The target was ApaG, a Flavobacteriaceae protein annotated for Co2+/Mg2+ efflux. Its site was a surface of strands and adjoining loops, mixing hydrophobic, polar and charged side chains.

Target sequence: MTEATTQGIKISVNTVFCGVQERNQQKHYLYDYYISIENLSPYTVQLFSRHWEIYDSLNHTEIVEGEGVIGIQPILKSGEKHAYKSHCILLSNCGSMKGYYTMLNLDDKKTFRVAVPSFQLQTKSIMN

Starting antibody Fv: VH: QVQLQESGPGLVKPSETLSLTCTVSGFSVSRYSGHWVRQAPGKGLEWLGVILLSGITFYNTPFTSRLTISVDTSKNQFSLKLSSVTAADTAVYYCARGGNTYFAHWGQGTLVTVSS VL: EIVLTQSPDFQSVTPKEKVTITCRASQSVDDSLHWYQQKPDQSPKLLIKHATILASGIPSRFSGSGSGTDFTLTINSLEAEDAATYYCQQLYFIPLTFGQGTKLEIK

In silico complex, binder last:
């Protein structure tokens, strides 16, 4: 589990290697990642967008951006938590992700970025 | 393909309500925020407001008393109503799909003229 | 409200030259500053996102730089098709604001 807190917003990430699939004779390594977003600030915030940087040892670094997470822009009152699961597919058994969420403070109408700390996407056969 | 298309009357009389619809395809209005931007002839871009996925709206300060932005998920549409219009409201009106903090997808725009 | 002030308002330029357009924010917007190109009778087109990142399909002669309050759009080796009005935009604070625009013409 990897954690970081930015301006009172705590991000926790856990990953699971899900296996390998072949498509068109190319191996694809499947990973689930579980994210928990907890609002420890006194403000009400809304997750506006996400920005991902995906490193794959057998591919170019990929940038993925979009509004919300899993089709929603969660609103978190002080003390509230939102958790979701998503997937990442790599061409290798070793990679990582990092990025940030753009959040909107609904009390002062300011956006701010909440870092997602770098987390590894790898099989269990390799330790630190 | 992501597409946005503004529609509505091209001519509106002073003091009446300007009403526009943005019909979209290639995405659901339930998954993206909708913005409205206008441009008076020969002038710059002016942001009018947004409706977020939650239904929360934010309007630019000059329009807070006159502007209503809404969404109809069953018709996959965003809508704009601007009441008590004057000649100063003559502009091309754009809808744009929200995203990160920028707009990659815009409608083609529709000219609305306010004249008696 | 964040005021974005562009400079110059208008510039007449020769093809193949380097063009620099600036945008100054009244308060820091970090790198949440974006650039658009708008040709006559067309919708704005995203050029640069997050101050420095080229949008999909945009020629490499366009580049952006800056952070905080001072931002620059650069066109290296201007082409005739680059005659347009250019806008900067922020959504670091609501309300969203645009710069007043910079019109480029080809001489």
């Amino acid at each position: 589990m990897t954690e970081a807190t930015t301006q009172g917003i705590k991000i926790s990430v856990n990953t699971v290697f899900c296996g390998v699939q072949e498509r068109n004779q190319q191996k694809h390594y499947l990973y689930d990642y579980y994210i928990s977003i907890e609002n420890l600030s006194p403000y009400t915030v809304q997750l506006f967008s996400r920005h991902w940087e995906i490193y794959d040892s057998l591919n170019h670094t990929e940038i993925v951006e979009g509004e919300g997470v899993i089709g929603i822009q969660p609103i978190l009152k002080s003390g509230e938590k939102h958790a979701y699961k998503s997937h990442c597919i790599l061409l290798s058994n070793c990679g990582s992700m990092k990025g940030y969420y753009t959040m909107l403070n609904l009390d002062d109408k300011k956006t701010f970025r909440v870092a997602v700390p770098s987390f590894q996407l790898q099989t269990k056969s390799i330790m630190n | 393909q992501v597409q946005l298309q503004e529609s509505g009357p091209g001519l509106v009389k002073p003091s009446e309500t300007l009403s526009l619809t943005c019909t979209v395809s290639g995405f659901s209005v339930s998954r993206y925020s909708g913005h409205w931007v206008r441009q008076a002839p020969g002038k710059g871009l002016e942001w009018l407001g947004v409706i977020l996925l939650s239904g929360i709206t934010f309007y630019n300060t000059p329009f807070t008393s006159r502007l209503t932005i809404s969404v109809d998920t069953s018709k996959n549409q965003f809508s704009l109503k601007l009441s008590s219009v004057t000649a100063a409201d003559t502009a091309v009106y754009y809808c744009a799909r929200g995203g990160n903090t920028y707009f990659a997808h815009w409608g083609q725009g529709t000219l609305v003229t306010v004249s008696s | 409200e964040i005021v974005l002030t562009q400079s110059p308002d208008f510039q007449s330029v020769t093809p193949k030259e380097k063009v620099t357009i600036t945008c100054r924010a009244s308060q820091s917007v970090d790198d949440s500053l974006h650039w658009y190109q708008q040709k006559p009778d067309q919708s704005p087109k995203l050029l640069i996102k997050h101050a420095t990142i080229l949008a999909s399909g945009i020629p490499s002669r366009f580049s952006g730089s800056g952070s905080g309050t001072d931002f620059t759009l650069t066109i290296n080796s201007l082409e005739a098709e680059d005659a347009a009005t250019y806008y900067c935009q922020q959504l670091y604070f609501i309300p969203l604001t645009f710069g007043q625009g910079t019109k480029l013409e080809i001489k």

Numbering ran sequentially along the target, the heavy chain (HC) and the light chain (LC). The starting HC lay against target Ser49, Glu65, Glu67, Ile72 and Gln73, and the LC against Phe48, Glu65, Lys110, Thr111 and Arg113, with both reaching Leu104 and Lys109. Nothing was measured: every structure was predicted, and every gain or loss in binding was a computed judgement of that modelled interface.

The first variant put phenylalanine in place of LC Leu91 and gave a large predicted loss. Leucine had rested against target Phe48 while its backbone hydrogen-bonded to Thr111. The mutant complex could not be modelled reliably, so crowding by the larger ring remained only a guess.

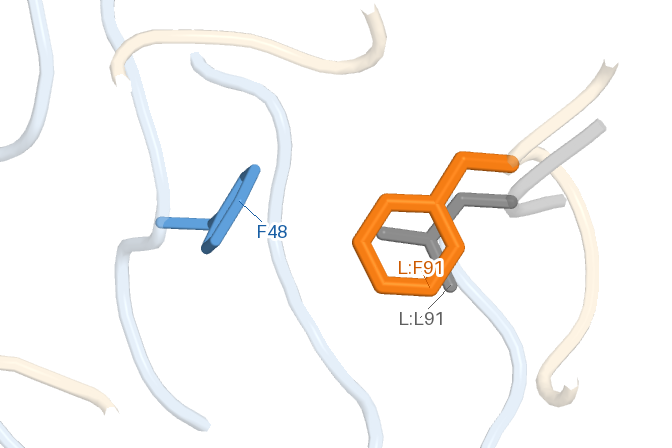
Phenylalanine in place of LC Leu91 near target Phe48, with the old side chain gray, the new one orange and the target blue. In every panel, a dashed line is a polar contact in that particular model; some don't hold up in repeat predictions, and the text doesn't count them.

Lysine in place of LC Phe93 brought a large predicted gain, and this variant became the incumbent. Both side chains lay against target Lys110, so the contacts did not explain the difference. A flexible, charged side chain may have suited this polar stretch better than an aromatic ring.

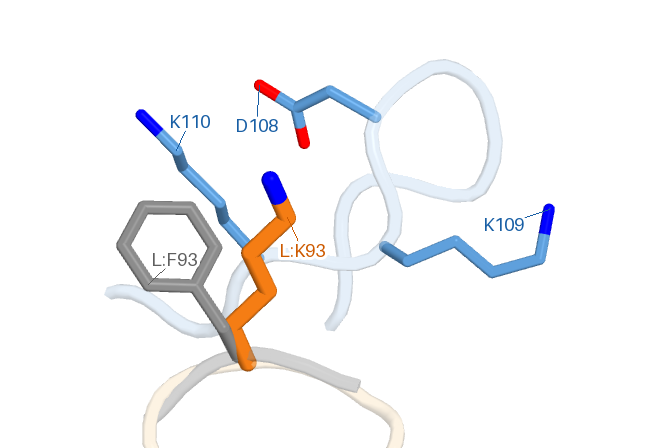
Lysine in place of LC Phe93, with target Asp108, Lys109 and Lys110.

Arginine in place of HC Gly99, together with serine in place of LC Leu91, produced a predicted loss. Glycine had only grazed target Phe48 and Glu67, whereas arginine hydrogen-bonded to the Glu65 backbone. Serine gave up leucine's light contact with Phe48, and LC His50 lost its hydrogen bond to Glu65. Neither mutation could be blamed separately.

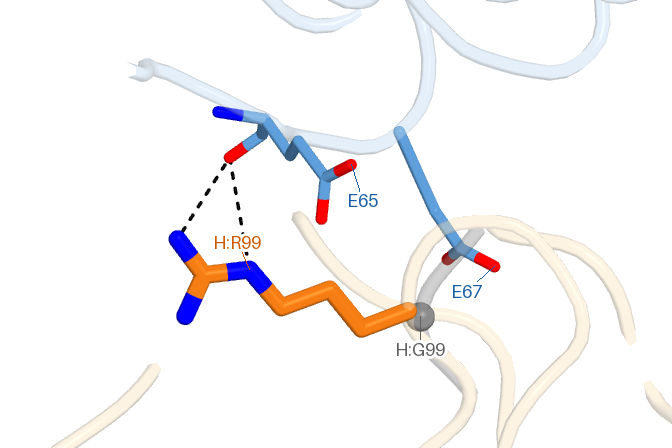
Arginine in place of HC Gly99, with target Glu65 and Glu67.

With asparagine in place of LC Asp31, the result was a predicted loss. The salt bridge to target Arg113 dwindled to a marginal contact. Because asparagine is nearly the same size as aspartate but neutral, the negative charge was probably what mattered.

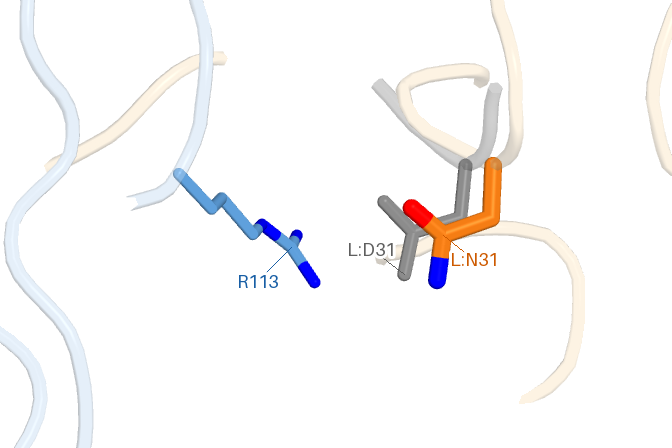
Asparagine in place of LC Asp31, beside target Arg113.

Methionine in place of HC Leu53 left predicted binding essentially unchanged. It kept leucine's packing against target Glu67, Ile72 and Gln73 and also reached Gly71, while HC Asn100 added hydrogen bonds to target Glu65, Tyr100 and Thr102. The extra contacts brought no evident benefit, and the incumbent stood.

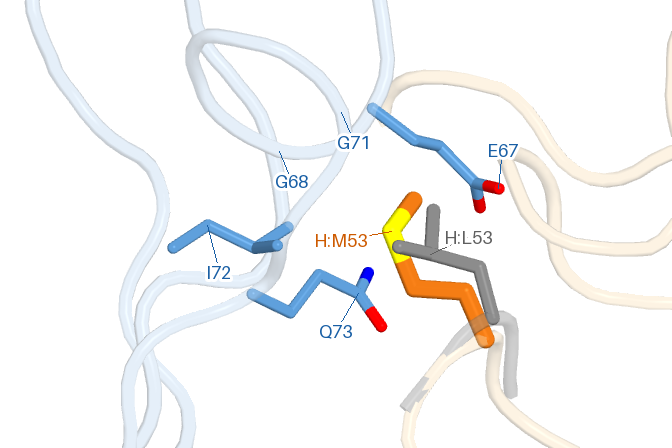
Methionine in place of HC Leu53, with target Glu67, Gly71, Ile72 and Gln73.

Phenylalanine in place of LC Ile94 yielded a predicted gain and was carried forward. Like isoleucine, it sat against target Leu104 and Lys109 and shared a backbone hydrogen bond with Lys109. The broader ring may have covered this nonpolar surface more fully, although HC Arg31 also picked up contact with target Gly71.

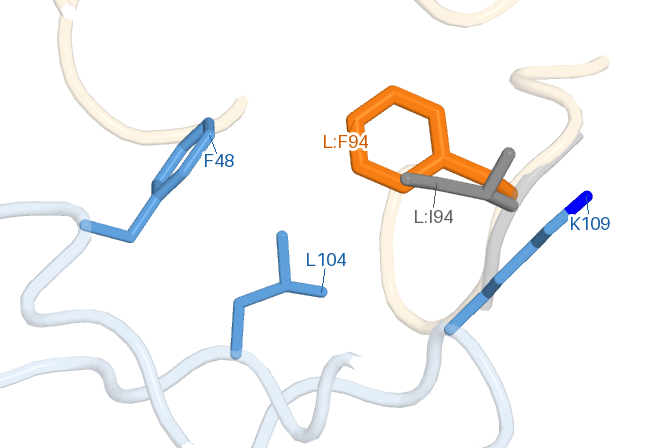
Phenylalanine in place of LC Ile94, with target Phe48, Leu104 and Lys109.

The next variant combined tyrosine in place of HC Ser33 with phenylalanine in place of HC Thr101, for a large predicted loss. Both rings packed against target Phe48, and the phenylalanine also met Thr111. Tyrosine hydrogen-bonded to target Gln46 and Gln73, but serine's bonds to Glu67 disappeared, and HC Leu53 left Glu67 and Ile72. New contacts with Glu67, including a salt bridge from HC Arg97, did not compensate. The combined bulk seemed to have disturbed the fit.

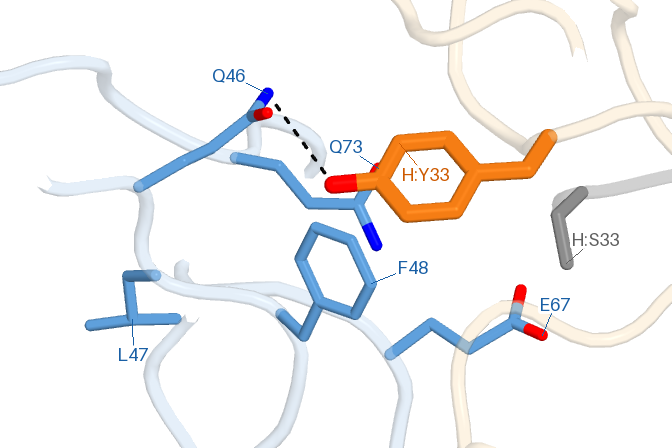
Tyrosine in place of HC Ser33, with target Gln46, Phe48, Glu67 and Gln73.

Methionine in place of HC Leu53, now on the incumbent carrying LC Phe94, gave neither a predicted gain nor a loss. It covered target Glu67, Ile72 and Gln73 as leucine had. HC Asn100 gained contacts with target Ser49, Tyr100 and Thr102, while HC Leu52 came away from Phe48. The two hydrophobic side chains appeared interchangeable at position 53, and leucine stayed.

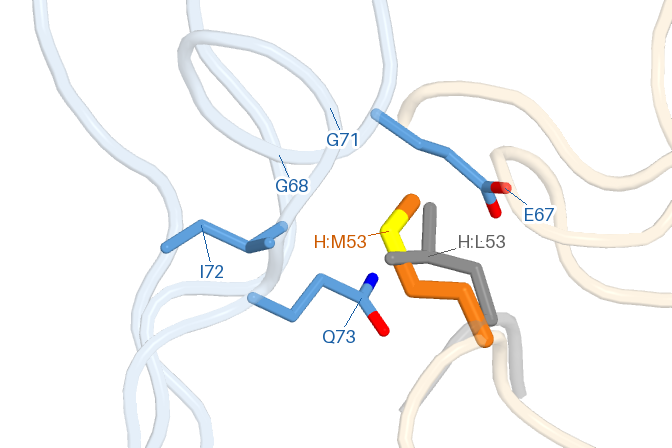
Methionine in place of HC Leu53, near target Glu67, Ile72 and Gln73.

Serine in place of HC Leu53 and proline in place of HC Asn100 together led to a predicted loss. Serine traded leucine's packing for hydrogen bonds to target Gln73. Proline lay against target Ser49, Glu65 and Gly66 but lacked the amide with which asparagine had hydrogen-bonded to Ser49. Either exchange could have been costly.

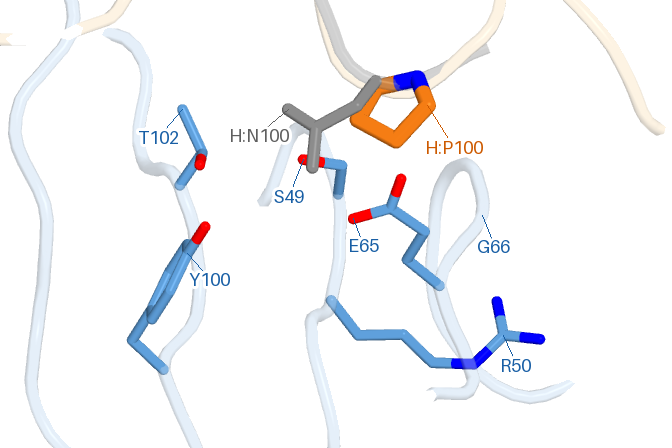
Proline in place of HC Asn100, with target Ser49, Glu65 and Gly66.

Pairing serine in place of HC Leu53 with serine in place of HC Gly98 resulted in a predicted loss. HC Ser53 hydrogen-bonded to target Gln46 and Gln73, while position 98 still only skimmed Glu67. Both Ser53 variants had surrendered packing around target Ile72, which suggested that polar bonds were a poor substitute there, though the mutation was never tested alone.

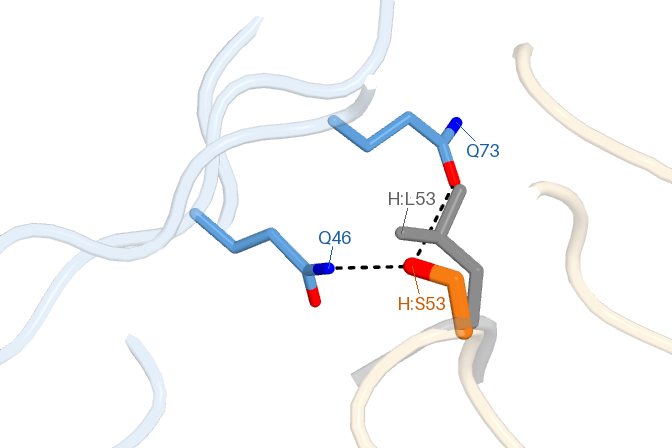
Serine in place of HC Leu53 near target Gln46 and Gln73, with the old binder overlaid on the new pose.

Lysine in place of HC Tyr102 came out as a predicted loss. Tyrosine's hydrogen bond to target Glu65 became a salt bridge, but LC Lys49 lost its own bridge to that glutamate. The two lysines plausibly competed for one carboxylate, so the new charge merely displaced an existing partner.

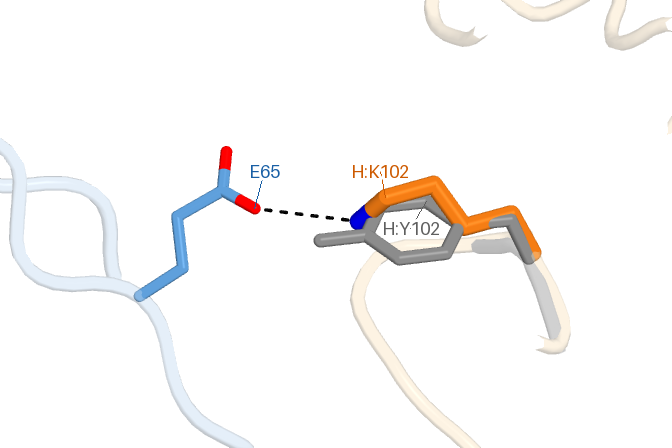
Lysine in place of HC Tyr102, beside target Glu65.

For tyrosine in place of HC Asn100, the predicted loss was large. The ring settled against target Glu65 and Gly66, and a hydrogen bond to the Glu65 backbone replaced the one to Ser49. HC Leu52 also lost its packing against target Phe48. Together with the proline variant, this pointed to a preference for a compact polar residue able to bond with Ser49.

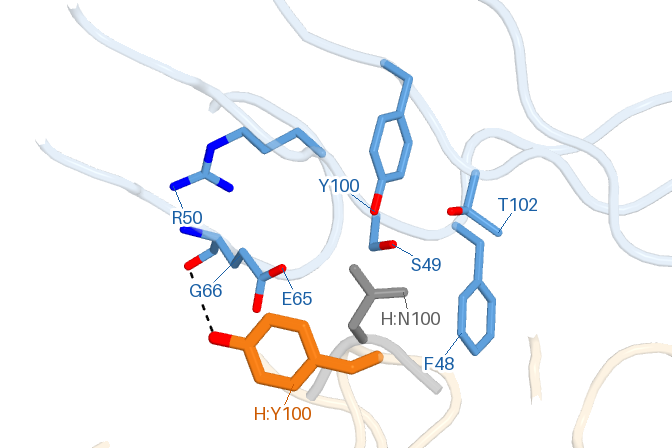
Tyrosine in place of HC Asn100, with target Phe48, Ser49, Glu65 and Gly66.

Leucine in place of HC Ile56 made no appreciable difference to the prediction and was not kept. Faint contacts with target Gln46 and Ile75 gave way to packing against Leu106. The position seemed indifferent to how the side chain branched.

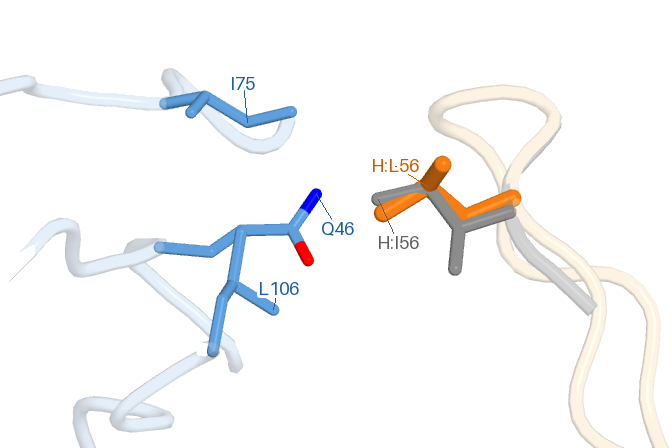
Leucine in place of HC Ile56, with target Gln46, Ile75 and Leu106.

Glutamine in place of HC Leu52, combined with methionine in place of HC Leu53, gave a predicted gain, and both entered the incumbent. Position 52 exchanged packing against target Phe48 for a hydrogen bond to Gln46, whose amide can both donate and accept. Methionine kept leucine's contacts and added target Gly71, while HC Ser54 released Gln46 and HC Arg31 left Gly71. Since methionine alone had been neutral on the same background, glutamine was the likely source of the gain, though it might have depended on its neighbour.

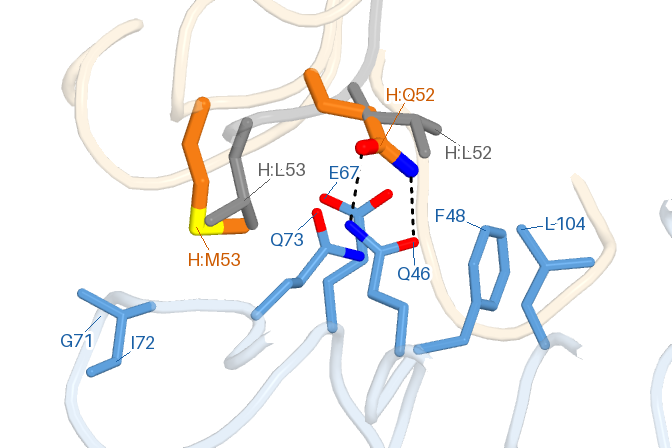
Glutamine and methionine in place of HC Leu52 and Leu53, with target Gln46, Phe48, Glu67, Gly71, Ile72 and Gln73.

With leucine in place of LC Tyr92, predicted binding held level, and the incumbent was retained. The backbone hydrogen bonds to target Thr111 survived, leucine leaned on Lys110, and LC His50 added packing against Glu65. Position 92 apparently worked mainly through its backbone.

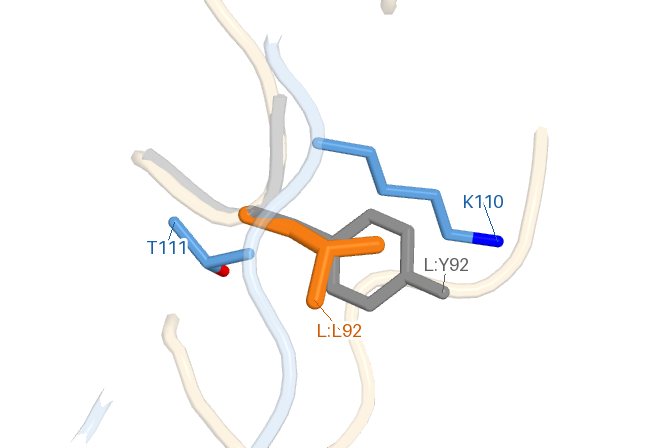
Leucine in place of LC Tyr92, with target Lys110 and Thr111.

Tyrosine in place of HC Gly98 registered a predicted loss. Where glycine had scarcely reached target Glu67, tyrosine packed against Phe48, Ser49 and Glu67 and hydrogen-bonded to Ser49. HC Asn100 also gained bonds to target Tyr100 and Thr102. These richer contacts did not account for the outcome; the loop may have needed glycine's small size or backbone freedom.

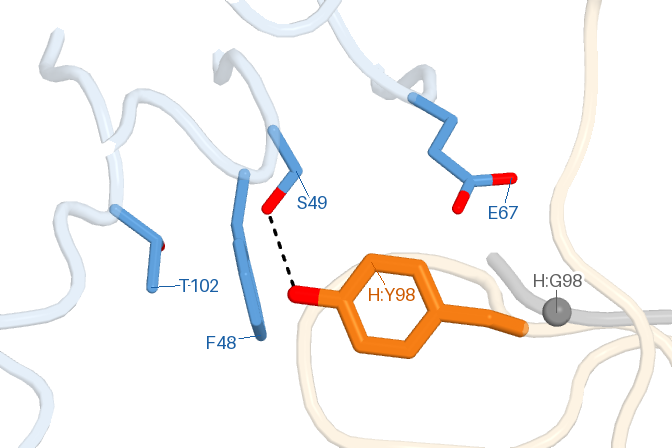
Tyrosine in place of HC Gly98, with target Phe48, Ser49, Glu67 and Thr102.

Glutamate in place of LC Phe94 caused a large predicted loss. In the incumbent, the ring had rested on target Phe48 and Leu104, with its backbone bonded to Lys109. No dependable arrangement emerged for the mutant, but a carboxylate would be expected to fare poorly on that hydrophobic patch, where it would have to shed water.

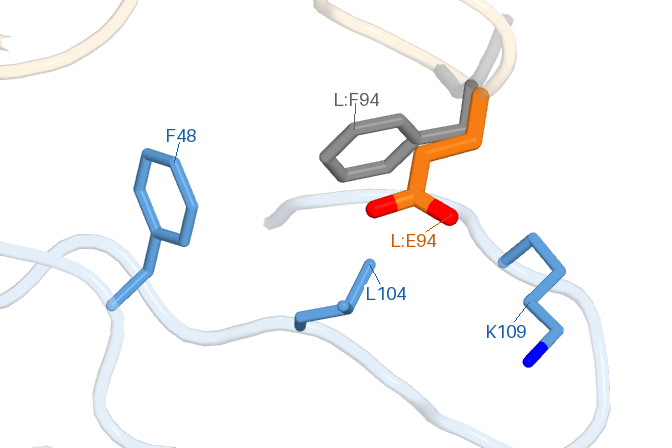
Glutamate in place of LC Phe94, with target Phe48, Leu104 and Lys109.

The best design overall carried HC Gln52, HC Met53, LC Lys93 and LC Phe94. It showed a large predicted gain over the start, and its interface was modelled with confidence.

Final Fv: VH: QVQLQESGPGLVKPSETLSLTCTVSGFSVSRYSGHWVRQAPGKGLEWLGVIQMSGITFYNTPFTSRLTISVDTSKNQFSLKLSSVTAADTAVYYCARGGNTYFAHWGQGTLVTVSS VL: EIVLTQSPDFQSVTPKEKVTITCRASQSVDDSLHWYQQKPDQSPKLLIKHATILASGIPSRFSGSGSGTDFTLTINSLEAEDAATYYCQQLYKFPLTFGQGTKLEIK

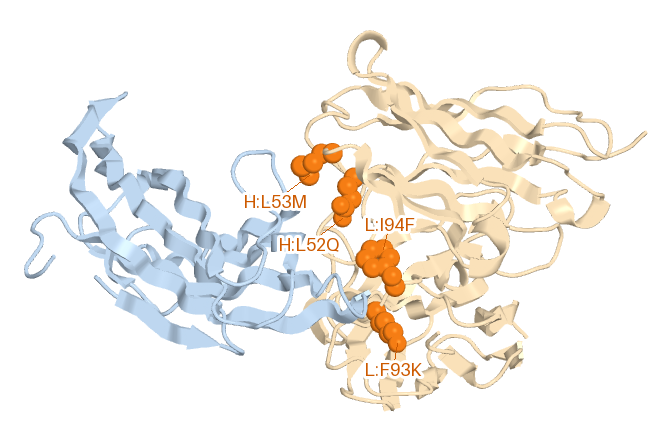
The final complex, with the target pale blue, the binder pale orange and the side chains that differed from the start as orange spheres.

On the LC, the predictions favored hydrophobic cover for target Phe48 and Leu104, with phenylalanine at position 94 but leucine at 91. They preferred lysine to phenylalanine at LC 93 and an acid at LC 31 opposite target Arg113. Backbone hydrogen bonds tied LC 92 and 94 to target Thr111 and Lys109, with either tyrosine or leucine serving at 92.

On the HC, they favored modestly sized polar residues matched to specific partners: Ser33 to target Glu67, Asn100 to target Ser49 and, alongside Met53, Gln52 to target Gln46. Leucine or methionine at HC 53 suited the target loop around Ile72, and target Glu65 was well served by HC Tyr102 with LC Lys49 and His50.

The predictions argued against a negative charge at LC 94, a competing lysine at HC 102, and aromatic bulk at LC 91, HC 98, HC 100, or HC 33 and 101 together. Added contacts alone were a poor guide to predicted binding, especially when they displaced an existing hydrogen bond or salt bridge.